Q: How can a small protein cover greasy side chains while also satisfying exposed backbone hydrogen-bonding groups? This site on an SDR family oxidoreductase from Pseudomonadota presents both.

Target: MRKENGVNRLSNKIAIVTGVLFGAKHAIPHLRKAGDGSIVNLSSIAGLIGVGGIAPYHASKGAVRLMSKNDAITYARENIRVNSLHPAYIWTPMVETYLRTTSPDVEAAKAAAGAAHPIGHMGEPDDVAWAVVWLASDEAKFVTGAKMVIDGGYTAR

Starting 90-residue minibinder: GETVEMSYELFLKNLDKALAAAKKGDDGLFALTEDKGKIPYVVEFSLIELTIIKAIIDNADPKDLTVIIEKDGKTITITFEKDKVTVKVD

Modelled complex:
Amino acid sequence: MRKENGVNRLSNKIAIVTGVLFGAKHAIPHLRKAGDGSIVNLSSIAGLIGVGGIAPYHASKGAVRLMSKNDAITYARENIRVNSLHPAYIWTPMVETYLRTTSPDVEAAKAAAGAAHPIGHMGEPDDVAWAVVWLASDEAKFVTGAKMVIDGGYTAR
Amino acid sequence: GETVEMSYELFLKNLDKALAAAKKGDDGLFALTEDKGKIPYVVEFSLIELTIIKAIIDNADPKDLTVIIEKDGKTITITFEKDKVTVKVD
Repeated sequence: MRKENGVNRLSNKIAIVTGVLFGAKHAIPHLRKAGDGSIVNLSSIAGLIGVGGIAPYHASKGAVRLMSKNDAITYARENIRVNSLHPAYIWTPMVETYLRTTSPDVEAAKAAAGAAHPIGHMGEPDDVAWAVVWLASDEAKFVTGAKMVIDGGYTAR
Repeated sequence: GETVEMSYELFLKNLDKALAAAKKGDDGLFALTEDKGKIPYVVEFSLIELTIIKAIIDNADPKDLTVIIEKDGKTITITFEKDKVTVKVD
């Protein structure tokens, strides 16, 4: 049996959107029936700045950011908050595989990629997950239409 | 769409299995059905997505939690009750 003390931050219906253009539209009926909700749309720093190359990725992630702002305004009076997340580079096996296929020394390549972040390393999946938990919780009840940047300082300069 | 019920224990087992696979760089295949003799309905999640789902569950009272995920043109609704989980895929 879980303790409710201090760790029960999420007792509301939550929508997390990982597919881009139509995400909030399909979640809204469920949240509307619940009477409240939090939509967290996964974007990227590529939805905020240009990083070079991958033009369609930038277009899709930029669209996520602006759609999040529009949906936040549209659904605010229905007690539904909408925010976008903007991670920089997150260390995953997919990134590791990429580095192993393009570099003879994965640890050196990892360190070099990490150095692009003022904090000195790439993020990890938990860095994104905690932002989602916070945005979904009542602790963030006054936060809607925001772009939340989780980038180790990448876009601060 | 398809609706599947499973125990909370089975749901967590399937989630942890998918998460472990994704951490190794394998496909993060999350089994959404328990039916014997049928092809399991499976959704692939990324490591980041699985980590998000796990963090939400770890910080919630499952009696009143509903998680809705929009992925690949599908809406996946996960409703947690006391001892069971209902998963609907639309």

A: The binder lays its second helix against the hydrophobic surface and pairs its fourth strand with a target strand. Every structure and change in binding here comes from prediction, not measurement. Each mutant is built on and compared with the baseline, the best design so far.

Q: What do the binder replacements Pro62Thr and Ile78Met do?

A: Neither loop residue Pro62 nor strand residue Ile78 steadily touches the target. The mutant ranks higher and becomes the baseline. The new residues make no lasting contact either, so contacts do not explain the gain.

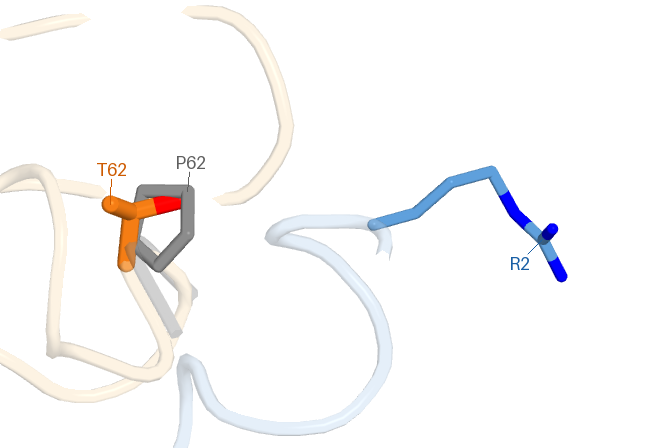
Pro62Thr near target Arg2, with the old side chain gray, the new one orange and the target blue. These views use one predicted model apiece and draw its polar contacts as dashes; the text counts only contacts that most of the models share.

Q: And Ile52Ser, Leu65Glu, Glu70Gln and Lys71Thr?

A: Helical Ile52 rests on target Ala129 and Val132. In the strand, Glu70 pairs with the backbone of target Ile16, Thr18 and Gly19, while Leu65 and Lys71 make glancing contacts. This mutant is predicted to bind far worse. Ser52 hardly reaches its neighbors, and Gln70 loses the Gly19 bond. Lost hydrophobic burial is a plausible cause, though not isolated.

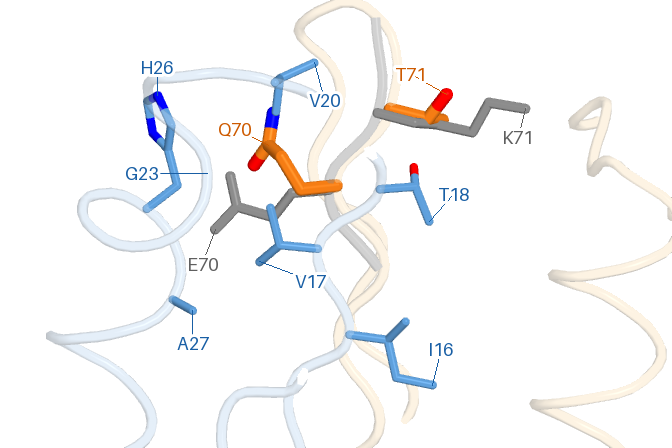
Glu70Gln and Lys71Thr beside target Ile16, Thr18 and His26.

Q: What about Ile52Val with Ile68Tyr?

A: Ile52 covers that same patch; strand residue Ile68 pairs with target Ile14 and Ile16 and touches Ala15, Ala27 and His30. The ranking is essentially unchanged, so neither is kept. Val52 preserves the packing, suggesting that a smaller branched hydrophobe suffices. Tyr68 reaches target Leu31 but loses the pairing.

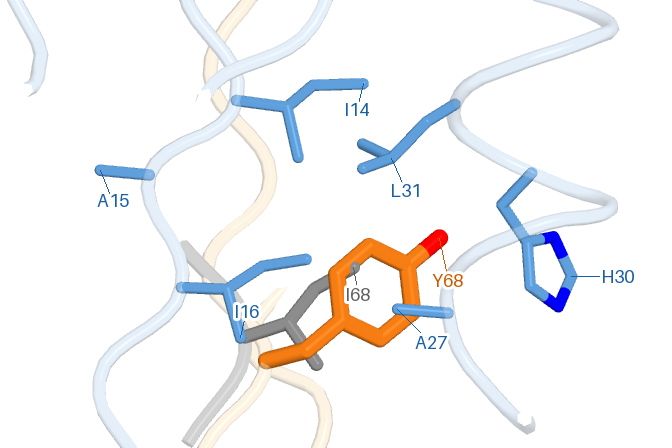
Ile68Tyr among target Ala27, His30 and Leu31.

Q: Leu65Gln and Glu70Gln?

A: Leu65 brushes target Asn12 and Ile14; Glu70, besides pairing, hydrogen-bonds to the backbone of target Ala27. The calculation disfavors the mutant. Gln65 packs more closely, but Gln70 loses the Ala27 bond and regular strand pairing, which may outweigh that.

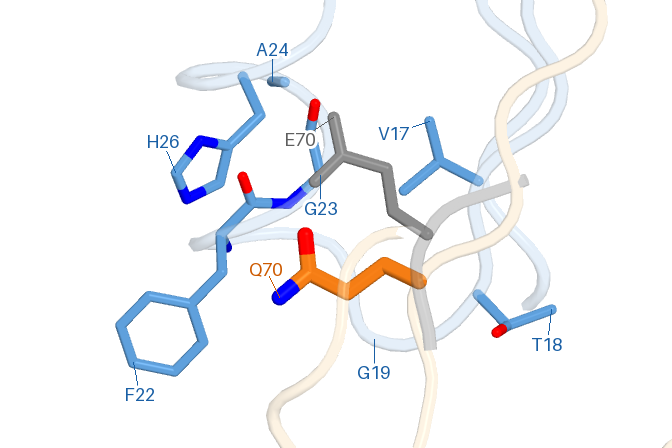
Glu70Gln near target Thr18, Phe22 and Gly23.

Q: How do Thr51Tyr and Ala55Phe fare in the second helix?

A: Thr51 lies against target Pro125 and Asp126, and Ala55 grazes Ala129 and Val133. Predicted binding stays about level, and the baseline stands. Tyr51 keeps the same partners and Phe55 meets target Asp126, Ala129 and Trp130, so extra bulk apparently adds little.

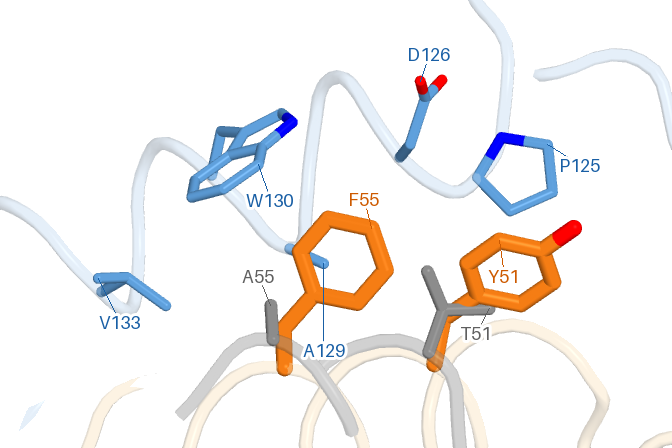
Thr51Tyr and Ala55Phe by target Pro125, Asp126 and Trp130.

Q: And Leu12Asp with Lys13Glu, in the first helix?

A: Neither original residue has a stable target partner. The mutant ranks about the same and is set aside. Asp12 forms a salt bridge with target Arg2, perhaps too exposed to water to matter.

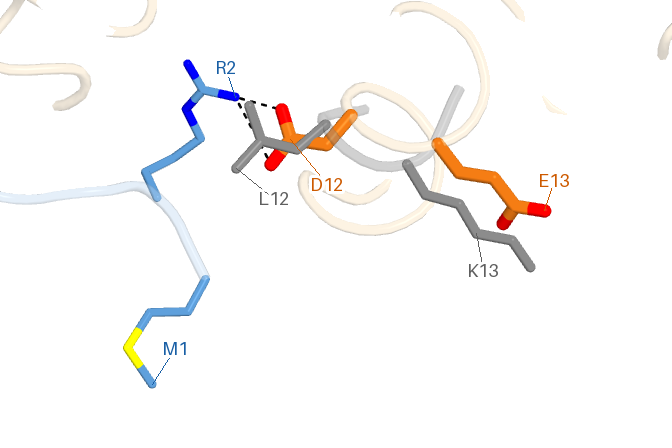
Leu12Asp and Lys13Glu with target Met1 and Arg2.

Q: What of the loop replacements Ala60Pro and Asp64Asn?

A: Ala60 sits against target Leu10, and Asp64 skims Ser11 and Asn12. Together the replacements are predicted to weaken binding. Pro60 leaves Leu10 and only brushes target Gly6, while Asn64 stays peripheral. Proline's rigid backbone may reshape the loop.

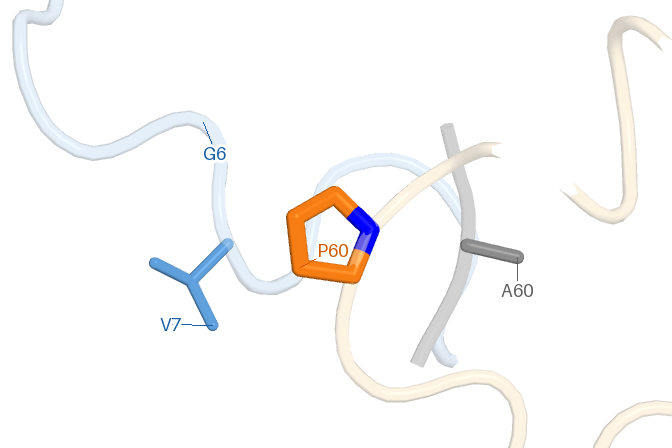
Ala60Pro near target Gly6 and Val7, with the old binder overlaid on the new pose.

Q: Leu47Met and Ala55Arg?

A: Helical Leu47 contacts target Thr92 and Pro125; Ala55 just reaches the surface. The calculation shows no real preference, so neither is retained. Met47 trades Thr92 for target Pro93. Arg55 makes a salt bridge to target Asp126 and lies along Ala129 and Trp130, though the cost of desolvating charges may cancel the benefit.

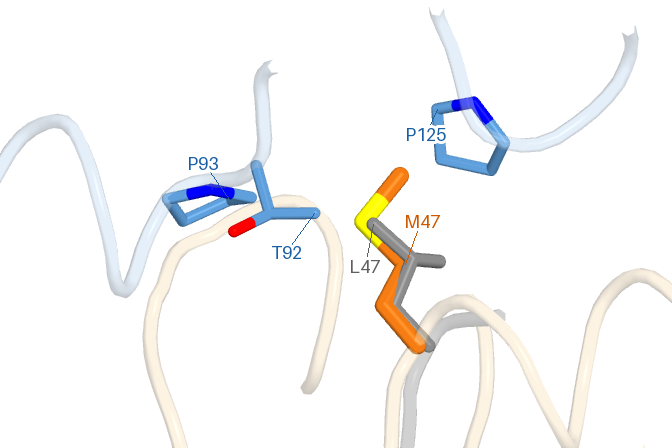
Leu47Met beside target Thr92, Pro93 and Pro125.

Q: What happens with Ile52Leu, Ala60Glu, Thr66Leu and Lys71Met?

A: Ile52 and Ala60 hold their hydrophobic contacts, Lys71 grazes target Thr18, and strand residue Thr66 hydrogen-bonds to target Lys13 and Ile14. The mutant ranks lower. Leu52 loses target Val132, Glu60 scarcely meets Leu10, Met71 touches nothing steadily, and Leu66 exchanges its bonds for contact with target His30. Both packing and pairing seem to suffer.

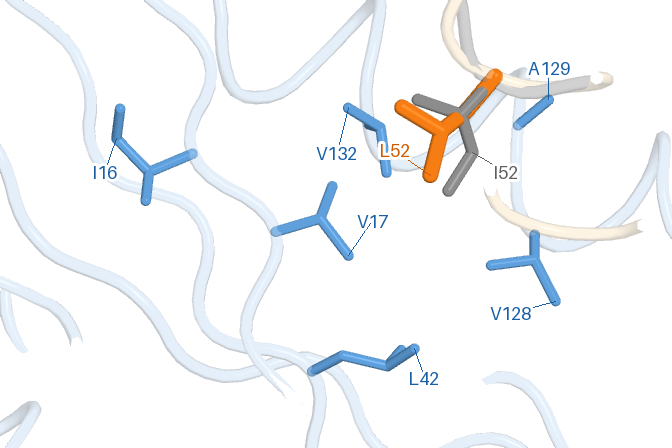
Ile52Leu among target Leu42, Ala129 and Val132.

Q: And Leu47Arg with Thr66Asn?

A: Leu47 covers target Thr92 and Pro125, while Thr66 bonds to Lys13 and Ile14. This pair is predicted to bind worse. Arg47 meets target Pro93 and Pro125; Asn66 keeps the backbone pairing but drops the Lys13 bond. Either that loss or a charge beside nonpolar rings could be responsible.

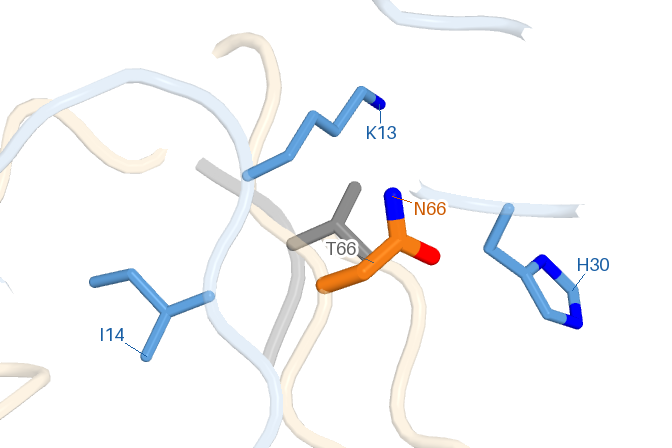
Thr66Asn with target Lys13, Ile14 and His30.

Q: Ala55Arg, Asp61Gly, Lys63Ser and Thr77Val?

A: Ala55 makes only light contact. In the loop, Asp61 pairs with the backbone of target Leu10 and Lys63 has no steady partner; strand residue Thr77 grazes target His30. The calculation favors this mutant, and all four replacements enter the baseline. Arg55 bridges to target Asp126, the Gly61 and Ser63 backbones bond to target Arg2, Ser63 also bonds to target Asn8, and Val77 settles against His30. Since Arg55 brings no gain alongside Met47, the loop or Val77 may matter, but none is tested alone.

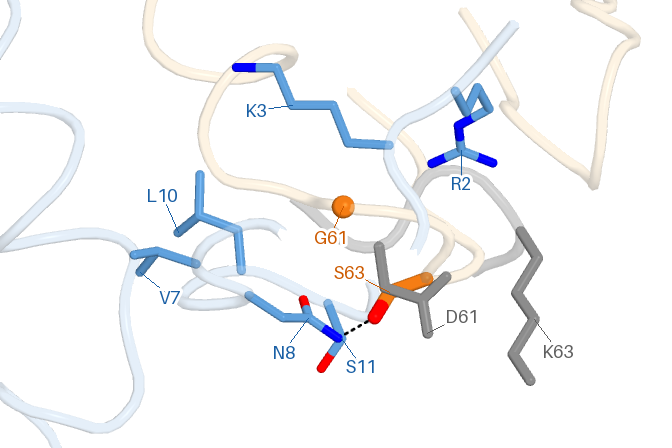
Asp61Gly and Lys63Ser near target Arg2, Asn8 and Ser11.

Q: What about Ile52Tyr, Arg55Asn, Ala60Val and Asp72Asn?

A: Ile52 fills its patch and Arg55 holds its salt bridge; Ala60 now touches only lightly, and loop residue Asp72 is free. The mutant ranks worse. Tyr52 additionally reaches target Val17 and Leu42, but Asn55 loses the bridge and binder Ile56 leaves target Ile16. Crowding or the lost charge may be the cause.

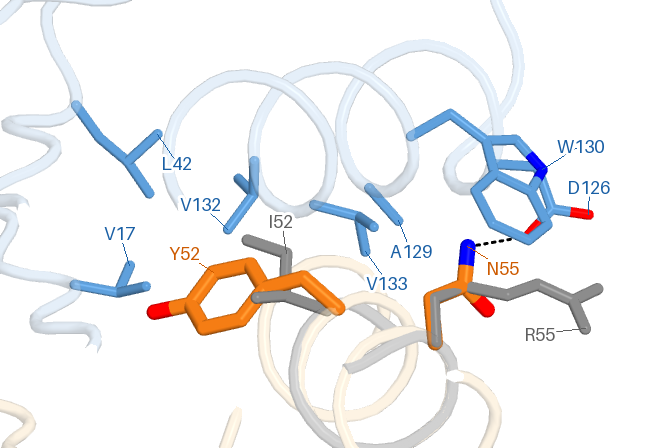
Ile52Tyr and Arg55Asn by target Leu42, Asp126 and Trp130.

Q: Ala22Met and Ile48Leu?

A: Ala22, in the first helix, skims target Pro93; Ile48, in the second, nestles against target Ile90, Pro125 and Val128. The replacements are predicted to weaken binding. Met22 adds nothing and Leu48 loses Ile90, hinting that shape matters as well as hydrophobicity.

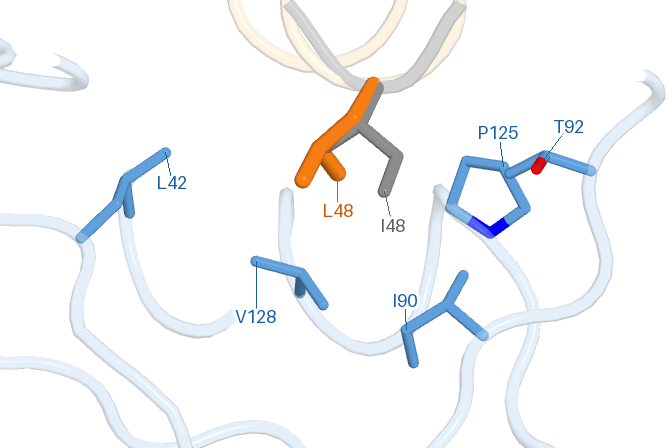
Ile48Leu among target Ile90, Pro125 and Val128.

Q: How about Asp58Glu, Lys71Leu, Lys82Arg and Asp83Glu?

A: Helical Asp58 has no steady partner, and Lys71 grazes target Thr18. In a loop, Lys82 makes a backbone hydrogen bond to target Arg2, and Asp83 brushes Met1 and Arg2. The mutant is disfavored by the calculation. Arg82 keeps its bond, Glu83 adds one to Arg2, and the others touch lightly, leaving the decline unexplained.

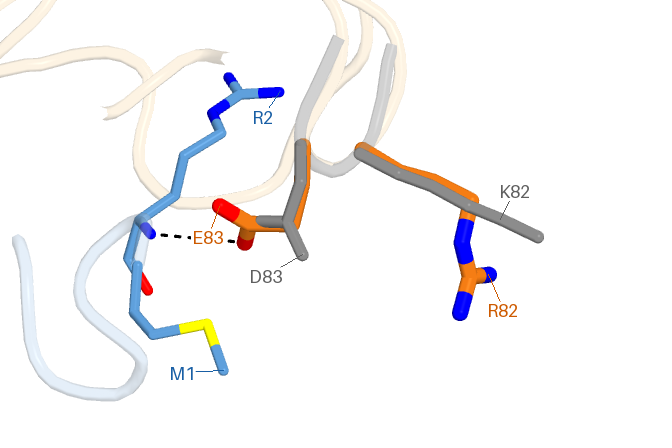
Asp83Glu and Lys82Arg beside target Met1 and Arg2.

Q: And Arg55Tyr, Ile68Tyr, Glu70Tyr and Phe80Tyr?

A: Arg55 bridges to target Asp126, Ile68 and Glu70 pair with the target strand, and strand residue Phe80 skims target Arg2. This combination ranks lower. Tyr55 substitutes a hydrogen bond for the bridge, Tyr68 shifts its pairing to target Ala15 and Val17, Tyr70 stops pairing, and Tyr80 loses contact. The rings may push the strand out of register.

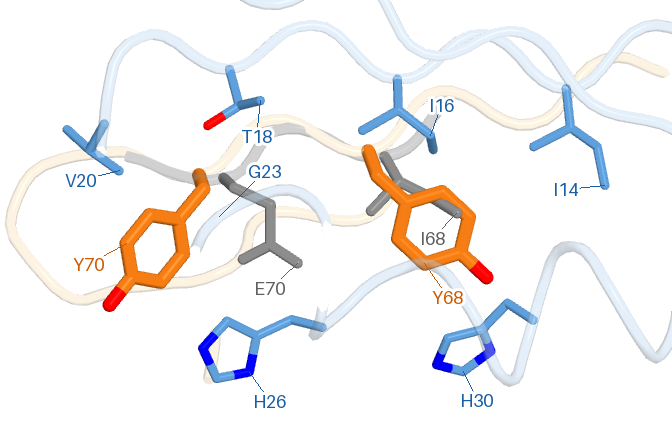
Ile68Tyr and Glu70Tyr along target Ile16, His26 and His30.

Q: Gly25Ala, Ile69Leu, Glu81Gln and Asp83Ser?

A: Loop residues Gly25 and Asp83 lightly touch target Pro93 and the target's N-terminus, respectively; strand residues Ile69 and Glu81 graze target Ile16 and Arg2. The mutant is predicted to bind worse. Of the four, only Ala25 stays in contact, and binder Thr66 loses a backbone bond to target Asn12, so the effect may be indirect.

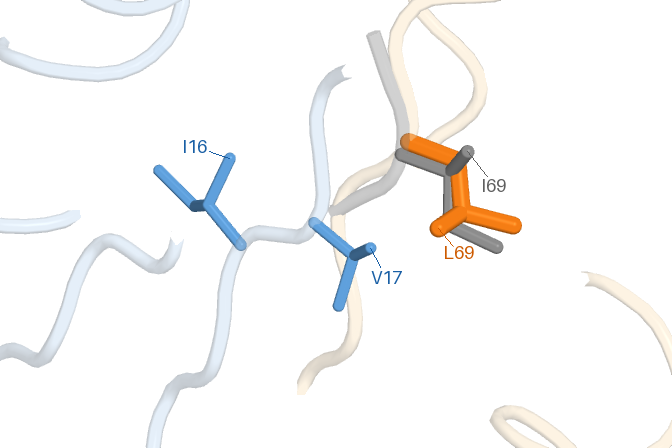
Ile69Leu near target Ile16 and Val17.

Q: Which design is best overall?

A: The one carrying Pro62Thr, Ile78Met, Ala55Arg, Asp61Gly, Lys63Ser and Thr77Val. It ranks far higher than the start, with a confidently predicted interface.

Its sequence: GETVEMSYELFLKNLDKALAAAKKGDDGLFALTEDKGKIPYVVEFSLIELTIIKRIIDNAGTSDLTVIIEKDGKTIVMTFEKDKVTVKVD

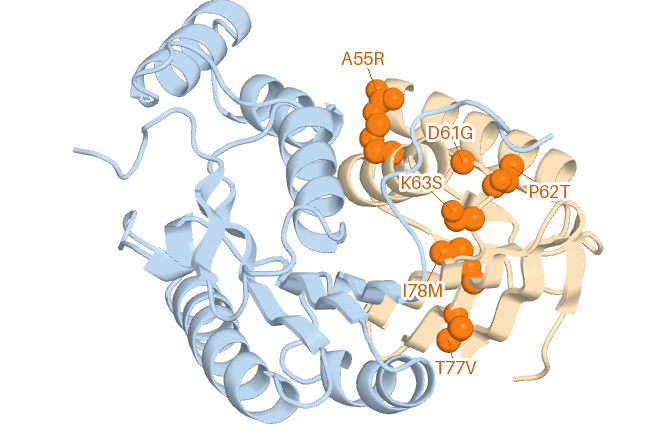
The final complex, with the target pale blue, the binder pale orange and side chains that differ from the start as orange spheres.

Q: So what does this target want from a binder?

A: Because replacements come in groups, the lessons are inferences. In the binder's helix, the predictions favor a nonpolar residue at 47, isoleucine at 48, and isoleucine or valine at 52, covering the target around Pro125, Ala129 and Val132. Arg55 suits target Asp126, though it may not help alone.

Along the binder's strand, they favor Thr66, Ile68 and Glu70 with backbone pairing intact. The preferred design also has small residues at 61 to 63, hydrogen-bonding to the target's N-terminal segment, and Val77 against target His30. They argue against serine, leucine or tyrosine at 52, enlarging Ala60, and replacing Thr66 or Glu70 at the expense of their hydrogen bonds.